Substitutions in a nanobody against a bacterial WYL domain-containing protein

The target is a bacterial WYL domain-containing protein, with this sequence: MADTYEIIANAIRNKQQIIATYDGHERELCPHSLGTKNGTLQCLFYQFGGYSSKGKIEPGSSNNWRCLSLSKLSNVKTRDGNWYTAYNHSRPNSCIDNVEIEVTS

The starting nanobody, numbered sequentially along its chain, is: DVQLVESGGGLVQPGGSLRLSCAASESDFEFMLLAWYRQGPGEQRELVAVIRYDGSTKYADSVKGRFTISRDNAKNMVYLLMSNLRPEDTAVYYCNRYKGGPWGQGTQVTVSS

Here is the predicted structure of the unmutated complex.
Amino acid sequence: MADTYEIIANAIRNKQQIIATYDGHERELCPHSLGTKNGTLQCLFYQFGGYSSKGKIEPGSSNNWRCLSLSKLSNVKTRDGNWYTAYNHSRPNSCIDNVEIEVTS
Amino acid sequence: DVQLVESGGGLVQPGGSLRLSCAASESDFEFMLLAWYRQGPGEQRELVAVIRYDGSTKYADSVKGRFTISRDNAKNMVYLLMSNLRPEDTAVYYCNRYKGGPWGQGTQVTVSS
Repeated sequence: MADTYEIIANAIRNKQQIIATYDGHERELCPHSLGTKNGTLQCLFYQFGGYSSKGKIEPGSSNNWRCLSLSKLSNVKTRDGNWYTAYNHSRPNSCIDNVEIEVTS
Repeated sequence: DVQLVESGGGLVQPGGSLRLSCAASESDFEFMLLAWYRQGPGEQRELVAVIRYDGSTKYADSVKGRFTISRDNAKNMVYLLMSNLRPEDTAVYYCNRYKGGPWGQGTQVTVSS
């Protein structure tokens, strides 16, 4: 649990990928913003691979943003690789209301 | 929704001690940042202490060295141990997620001789 936060925080600082399970799906993710929403730990990810309840992941799509609760992440690992994102205007603004760590451009 | 219920308030003499308790009913409690706030008569609610998911803490200057916030993730509890109490500590004390809401009923602490 505390390890999950620090793993993601370090991945943001180093622009590393995150591989994790969420809602029964293995996901390939690029963490963008880590903090809280209404006092509970959450992270904004860009999902570039794996599956979700929304179906197959199309690389580069603006539909790949994921607001995930740290409490529901499991098997969290970092991986070096390309950093993936979408156009800024597609980035949701409701995921994090108290930003603690955010990726630099 | 997270529900946080405060208890442990009461009447205490100056220089005395009191421990407040806060019970949470939510299963992801260990992923929450938790705080105590207080509101004195005619005053705005102010932050007293914060405890993060990893147990690290922060205190308002007015209570440093006198108050201790702690958490028990196994019991979904947050505590505020108040020592060397002063009349200006008189307030309704609220437990909440840090920068979250909504507010509970709070618990009254009255410091009077």

Every structure and outcome described here is a computational prediction, not a measurement.

Trial 1 makes F31M in CDR1 and Y98Q in CDR3, and predicted affinity falls sharply from the starting baseline. Binder F31 lies against target M1, L41, L70 and S71, with a backbone hydrogen bond to L41, while binder Y98 only grazes target G39. The variant cannot be placed reliably on the target. Flexible methionine may fill this largely nonpolar patch less well than a ring, though either substitution could be responsible.

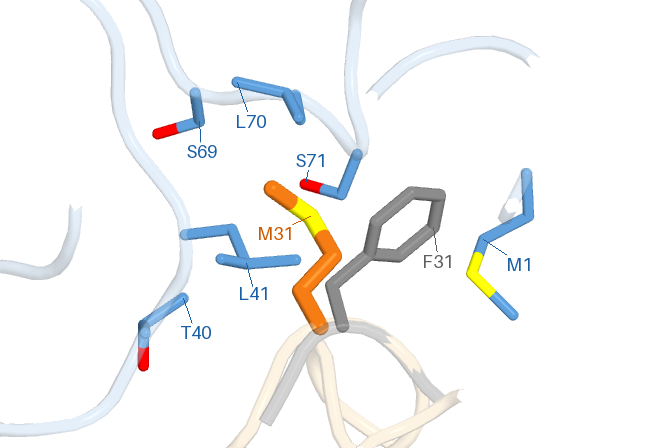
F31M overlaid on the baseline pose near target M1, L41, L70 and S71, with the old side chain gray, the new one orange and target residues blue. Here and below, any dashes link polar atoms that lie close in one sampled model; the description keeps to bonds found in a majority of the models.

Trial 2 tests G100A in CDR3, and predicted affinity is essentially unchanged. The added methyl group turns a glancing contact with target N38 into packing, but with no evident benefit, so the baseline stays.

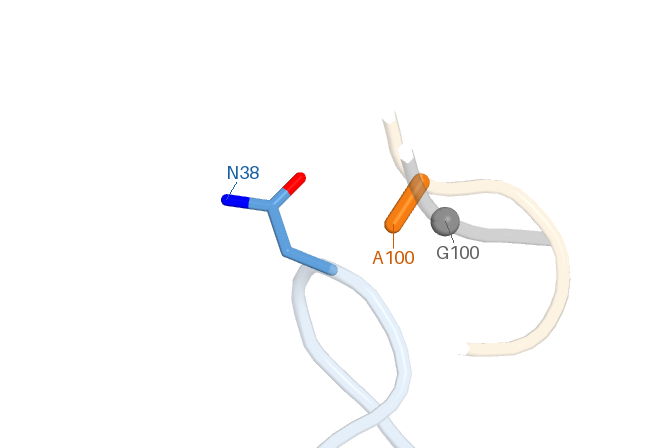
G100A beside target N38.

Trial 3 pairs E30D in CDR1 with Y53M in CDR2, giving what is expected to be a much weaker binder. Binder E30 rests on target M1. Binder Y53 contacts target M1, A2, Y5 and L41 and hydrogen-bonds to E6. Aspartate has less reach, and methionine offers neither ring nor hydroxyl, which may be why no dependable pose emerges.

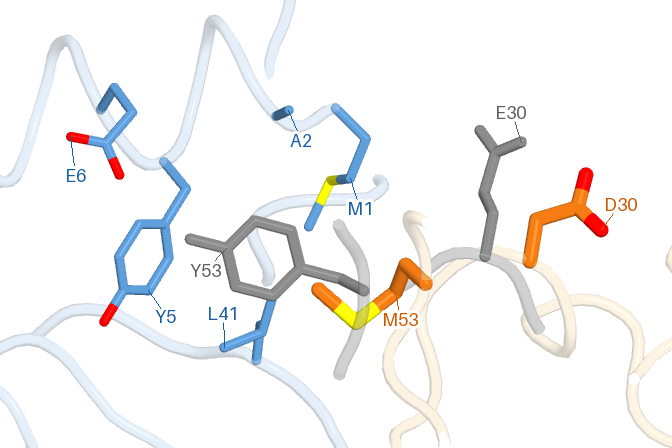
Y53M and E30D with target M1, A2, Y5, E6 and L41.

In trial 4, Y98W and G101T, both in CDR3, have a negative predicted effect. In the baseline, binder Y98 brushes target G39 and the backbone of binder G101 hydrogen-bonds to target N38. Both replacements add bulk near this target loop, but the variant's position is too uncertain to assign blame.

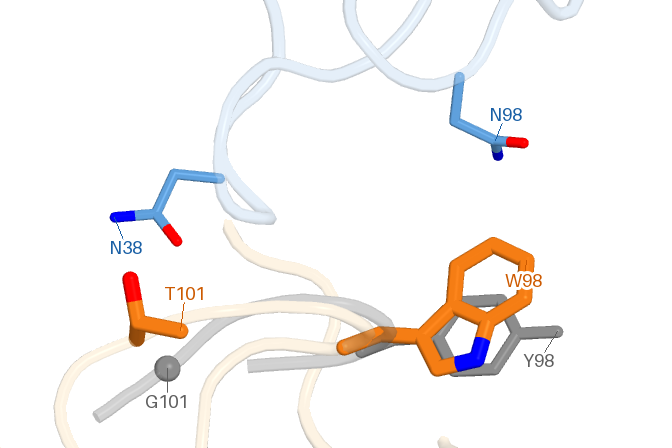
Y98W and G101T near target N38 and N98.

Trial 5 introduces E30V in CDR1 and R52Y in CDR2, and the nanobody is far less likely to bind, by the model. Valine shortens the side chain touching target M1, and tyrosine cannot keep the salt bridge from binder R52 to target E100. Without a reliable pose, the cause remains open.

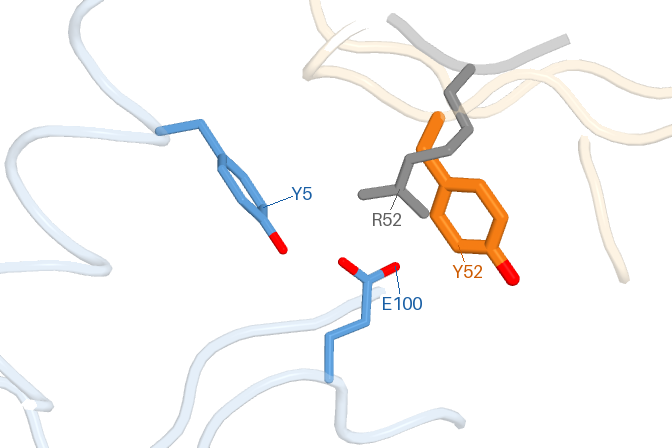
R52Y near target Y5 and E100.

With L33V in CDR1 and R97L in CDR3, trial 6 sees predicted affinity fall. Binder L33 sits against target T36 and L41 and forms a backbone hydrogen bond with G39. Binder R97 lies along target N38 and G39, hydrogen-bonding to the N38 backbone and to T40. The variant's pose is unresolved, but valine has less reach and leucine's side chain cannot donate hydrogen bonds.

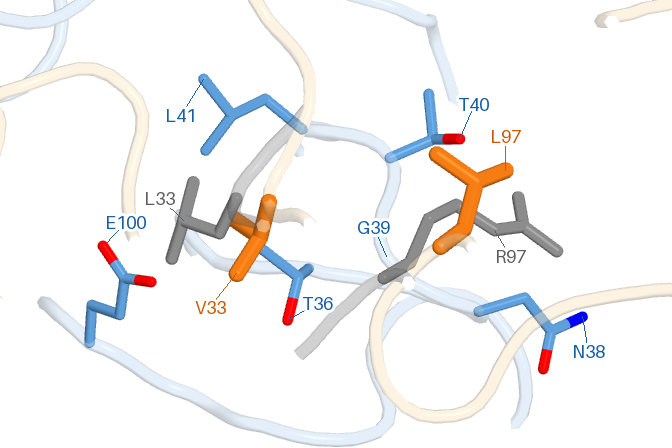
L33V and R97L with target T36, N38, G39, T40, L41 and E100.

Trial 7 combines R52T and Y53H in CDR2 with G101T in CDR3, and the result is expected to be a stronger binder. Binder T52 gives up the salt bridge to target E100. Binder H53 keeps a ring against target Y5 and L41 but loses the M1, A2 and E6 contacts, while binder T101 retains the backbone bond to target N38. These contacts do not explain the gain. All three substitutions enter the baseline.

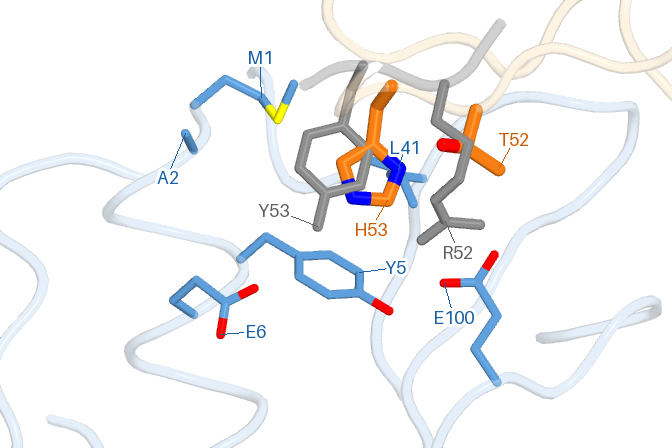
Y53H and R52T with target M1, A2, Y5, E6, L41 and E100.

Trial 8 makes L33D and Y98W, and the predicted effect is strongly negative. Binder Y98 only skims target N38, G39 and N98, whereas binder L33 is seated on target T36 and L41. No trustworthy pose is found. A carboxylate would plausibly be unwelcome against that leucine and near acidic target E100, though the tryptophan may also contribute.

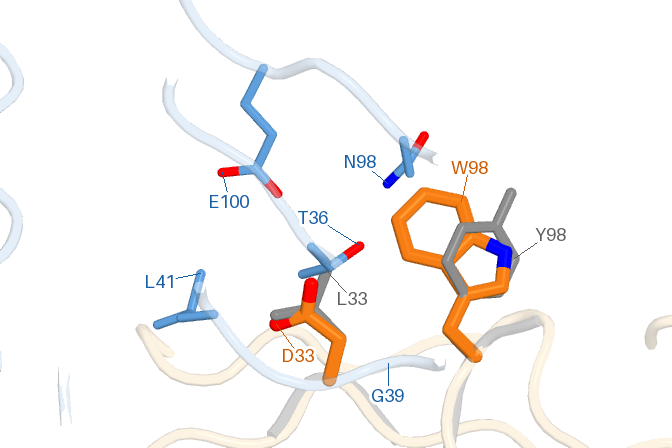
L33D and Y98W overlaid on the baseline pose near target T36, G39, L41, N98 and E100.

Trial 9 places M32Q and L33Y in CDR1, and predicted affinity drops steeply. Binder M32 has only faint contact with target G39 and T40, so suspicion falls more on the larger, more polar residue facing target T36 and L41. The variant has no settled pose to confirm this.

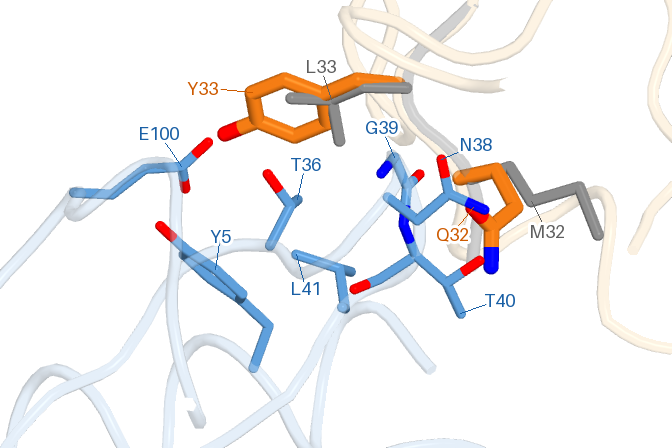
L33Y and M32Q overlaid on the baseline pose near target T36, G39, T40, L41 and E100.

Trial 10 applies the reversion T101G alone, which is expected to give a weaker binder. The backbone bond to target N38 disappears, although glycine made it in the starting design. Threonine therefore helps in this baseline, perhaps by restraining CDR3 so that its backbone stays in place.

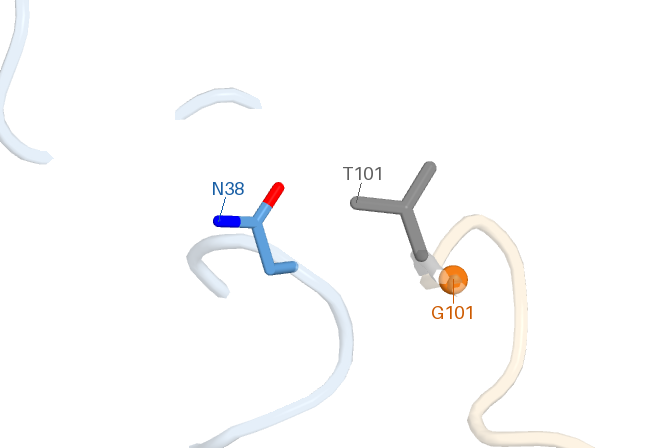
T101G beside target N38.

Trial 11 tests L33Y by itself, and binding becomes much less likely, by the model. The baseline's contacts with target T36, L41 and G39 give way to an uncertain pose. Tyrosine alone is thus enough for a loss like that in trial 9, possibly because its ring and hydroxyl together are hard to accommodate.

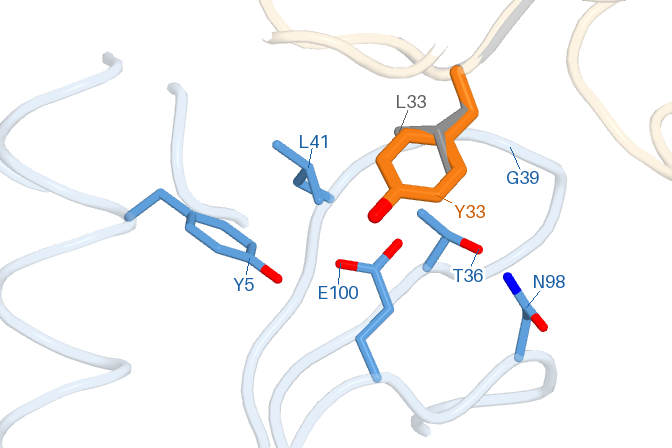
L33Y overlaid on the baseline pose near target Y5, T36, G39, L41 and E100.

Trial 12 brings together E30Y, L33F and H53L, with a large fall in predicted affinity. Binder E30 hardly reaches target M1 in this baseline, but the other substitutions alter both side chains that flank target L41, enlarging position 33 and removing the ring at 53. The model cannot place the variant with confidence, and no single substitution can be blamed.

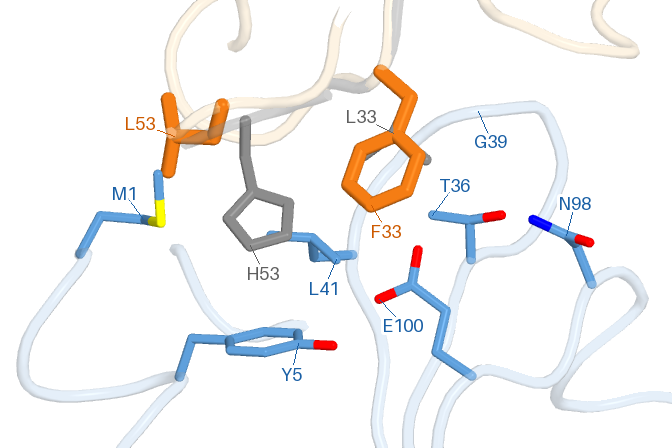
L33F and H53L overlaid on the baseline pose near target Y5, T36, L41 and E100.

In trial 13, F31Y and L33F raise predicted affinity. Binder Y31 preserves the contacts with target M1, L41, L70 and S71. Binder F33 keeps target T36 and L41 and extends to E100, and both backbone hydrogen bonds survive. Binder Y98 also now packs against target N98. Fuller packing may explain the gain, though credit belongs to the pair, which joins the baseline. Evidently the effect of phenylalanine at 33 must be read alongside the substitutions that accompany it.

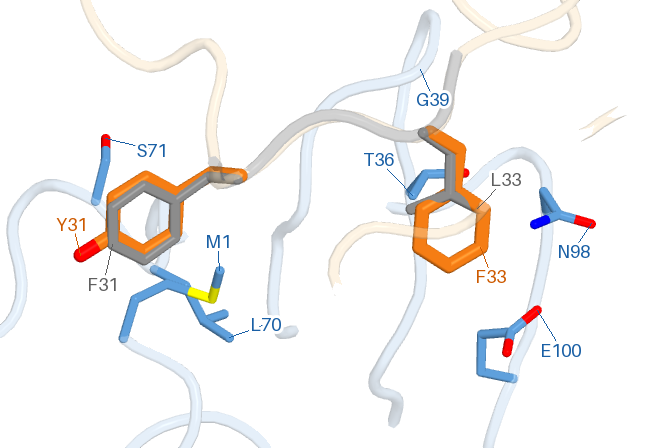
F31Y and L33F with target M1, T36, G39, L70, S71 and E100.

Trial 14 restores three starting residues through Y31F, F33L and H53Y, and the predicted effect is heavily negative. All three positions border target L41, and the variant loses a definite pose. It differs from the well-placed trial 7 design only at position 53, suggesting that histidine suits this background better than the larger tyrosine.

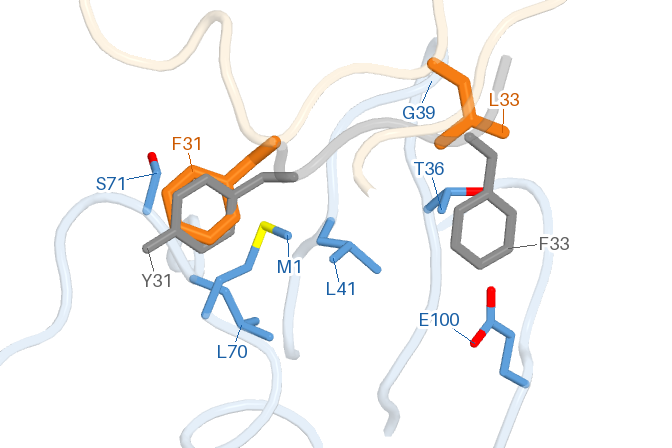
Y31F and F33L with target M1, T36, G39, L41, L70, S71 and E100.

Trial 15 makes D28G in CDR1 and T101D in CDR3, yielding what is expected to be a far weaker binder. Position 28 loses its light contact with target T40 and S71, position 101 loses its bond to target N38, and binder R97 no longer lies against target G39. As in trial 10, replacing the threonine may loosen CDR3, but D28G could share responsibility.

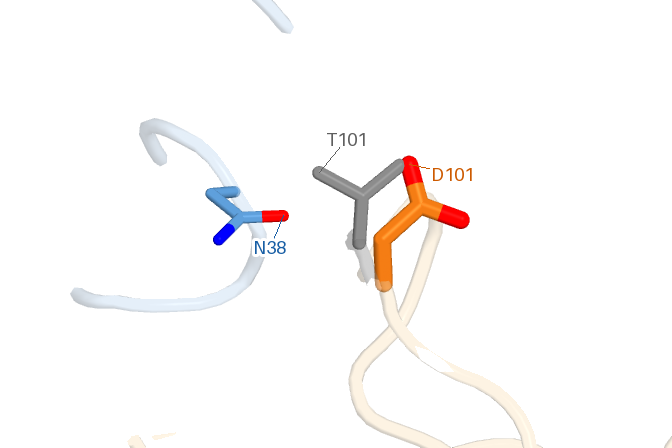
T101D beside target N38.

For trial 16, the substitutions are Y31H, F33L and R97M, and predicted affinity falls a long way. The first two shrink the side chains around target L41, and methionine cannot replace the hydrogen bond from binder R97 to the target N38 backbone. Any of these could account for the lack of a convincing pose.

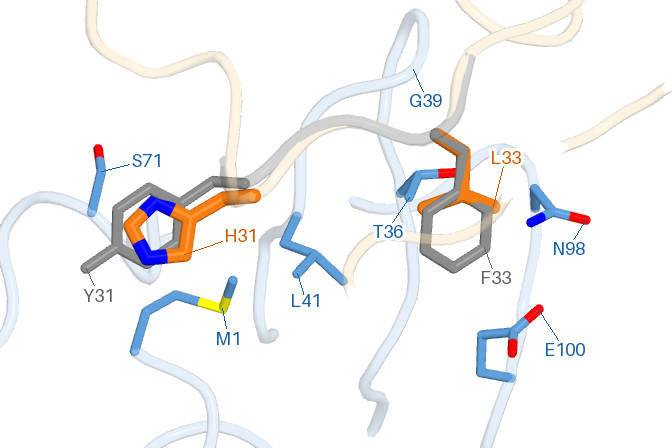
Y31H and F33L overlaid on the baseline pose near target M1, T36, G39, L41 and S71.

Trial 17 introduces S56R in CDR2, and the predicted effect is positive. Serine made no lasting contact, whereas the long, positively charged arginine forms a salt bridge with target E100. That acid lost its partner in trial 7, and pairing it again from another position is the likely source of the gain. R56 is carried into the baseline.

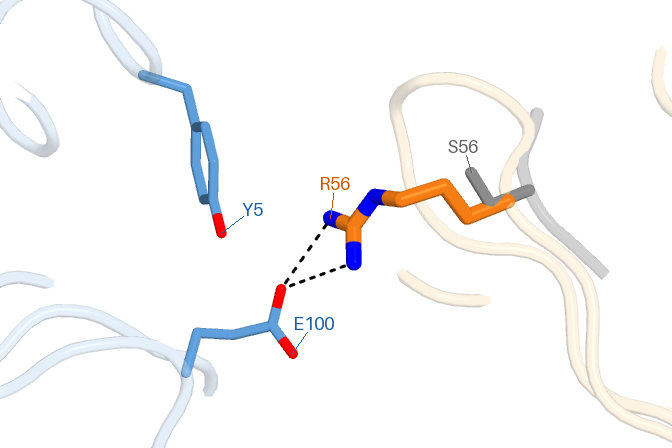
S56R near target Y5 and E100.

Trial 18 tries M32T in CDR1 with K99H in CDR3, and the nanobody is less likely to bind, by the model. Binder T32 grazes target G39 and T40 just as methionine did. Binder H99 packs against target N98, where lysine lightly touched target N38, D97 and N98. Losing a positive charge near D97 might cost more than the packing adds, but the substitutions were not tested separately.

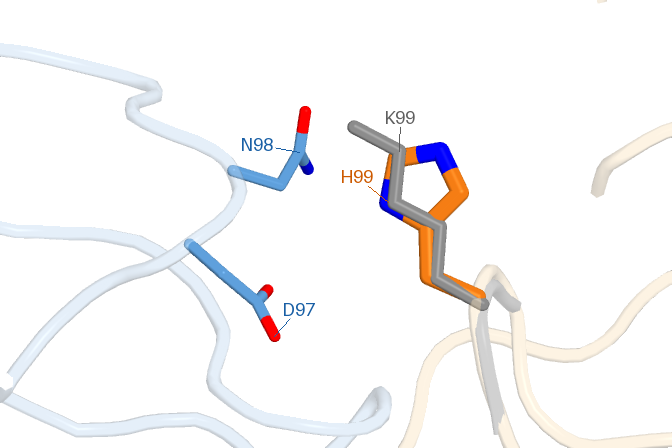
K99H near target D97 and N98.

The best design overall comes from trial 17 and carries F31Y, L33F, R52T, Y53H, S56R and G101T. It has a confidently modelled interface and is expected to be a much stronger binder than the start. Its sequence is: DVQLVESGGGLVQPGGSLRLSCAASESDFEYMFLAWYRQGPGEQRELVAVITHDGRTKYADSVKGRFTISRDNAKNMVYLLMSNLRPEDTAVYYCNRYKGTPWGQGTQVTVSS

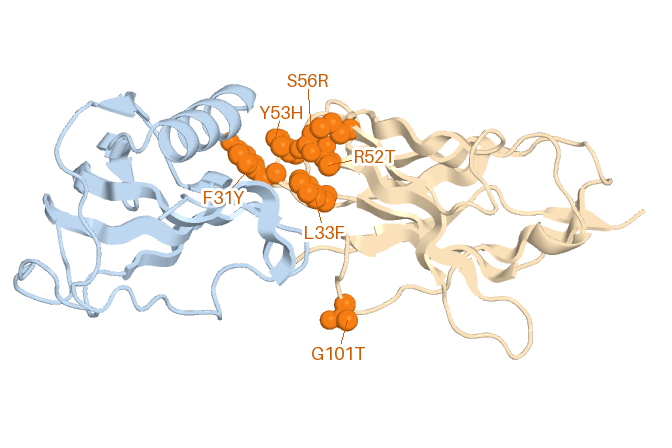
The final complex, with the target pale blue, the binder pale orange and side chains that differ from the start as orange spheres.

The predictions favor a binder that surrounds target L41 with rings: tyrosine at 31, also covering target M1, L70 and S71; phenylalanine at 33, reaching target T36 and E100; and compact histidine at 53, against target Y5. Backbone hydrogen bonds from binder 31 to target L41, and from binder 33 and 98 to target G39, secure this arrangement. Around it, they favor arginine at 56 for target E100, arginine at 97 for target N38 and T40, and threonine at 101. Binder D28 adds a hydrogen bond to target S71, while binder D54 remains near the like-charged target E6, a possible repulsion left untested.

The clearest things to avoid, by the model, are tyrosine at 33 and glycine at 101. Aspartate at either position, tryptophan at 98, loss of the ring at 31 or 53, and nonpolar replacements for R97 also look unfavorable, though each was tried only alongside other substitutions.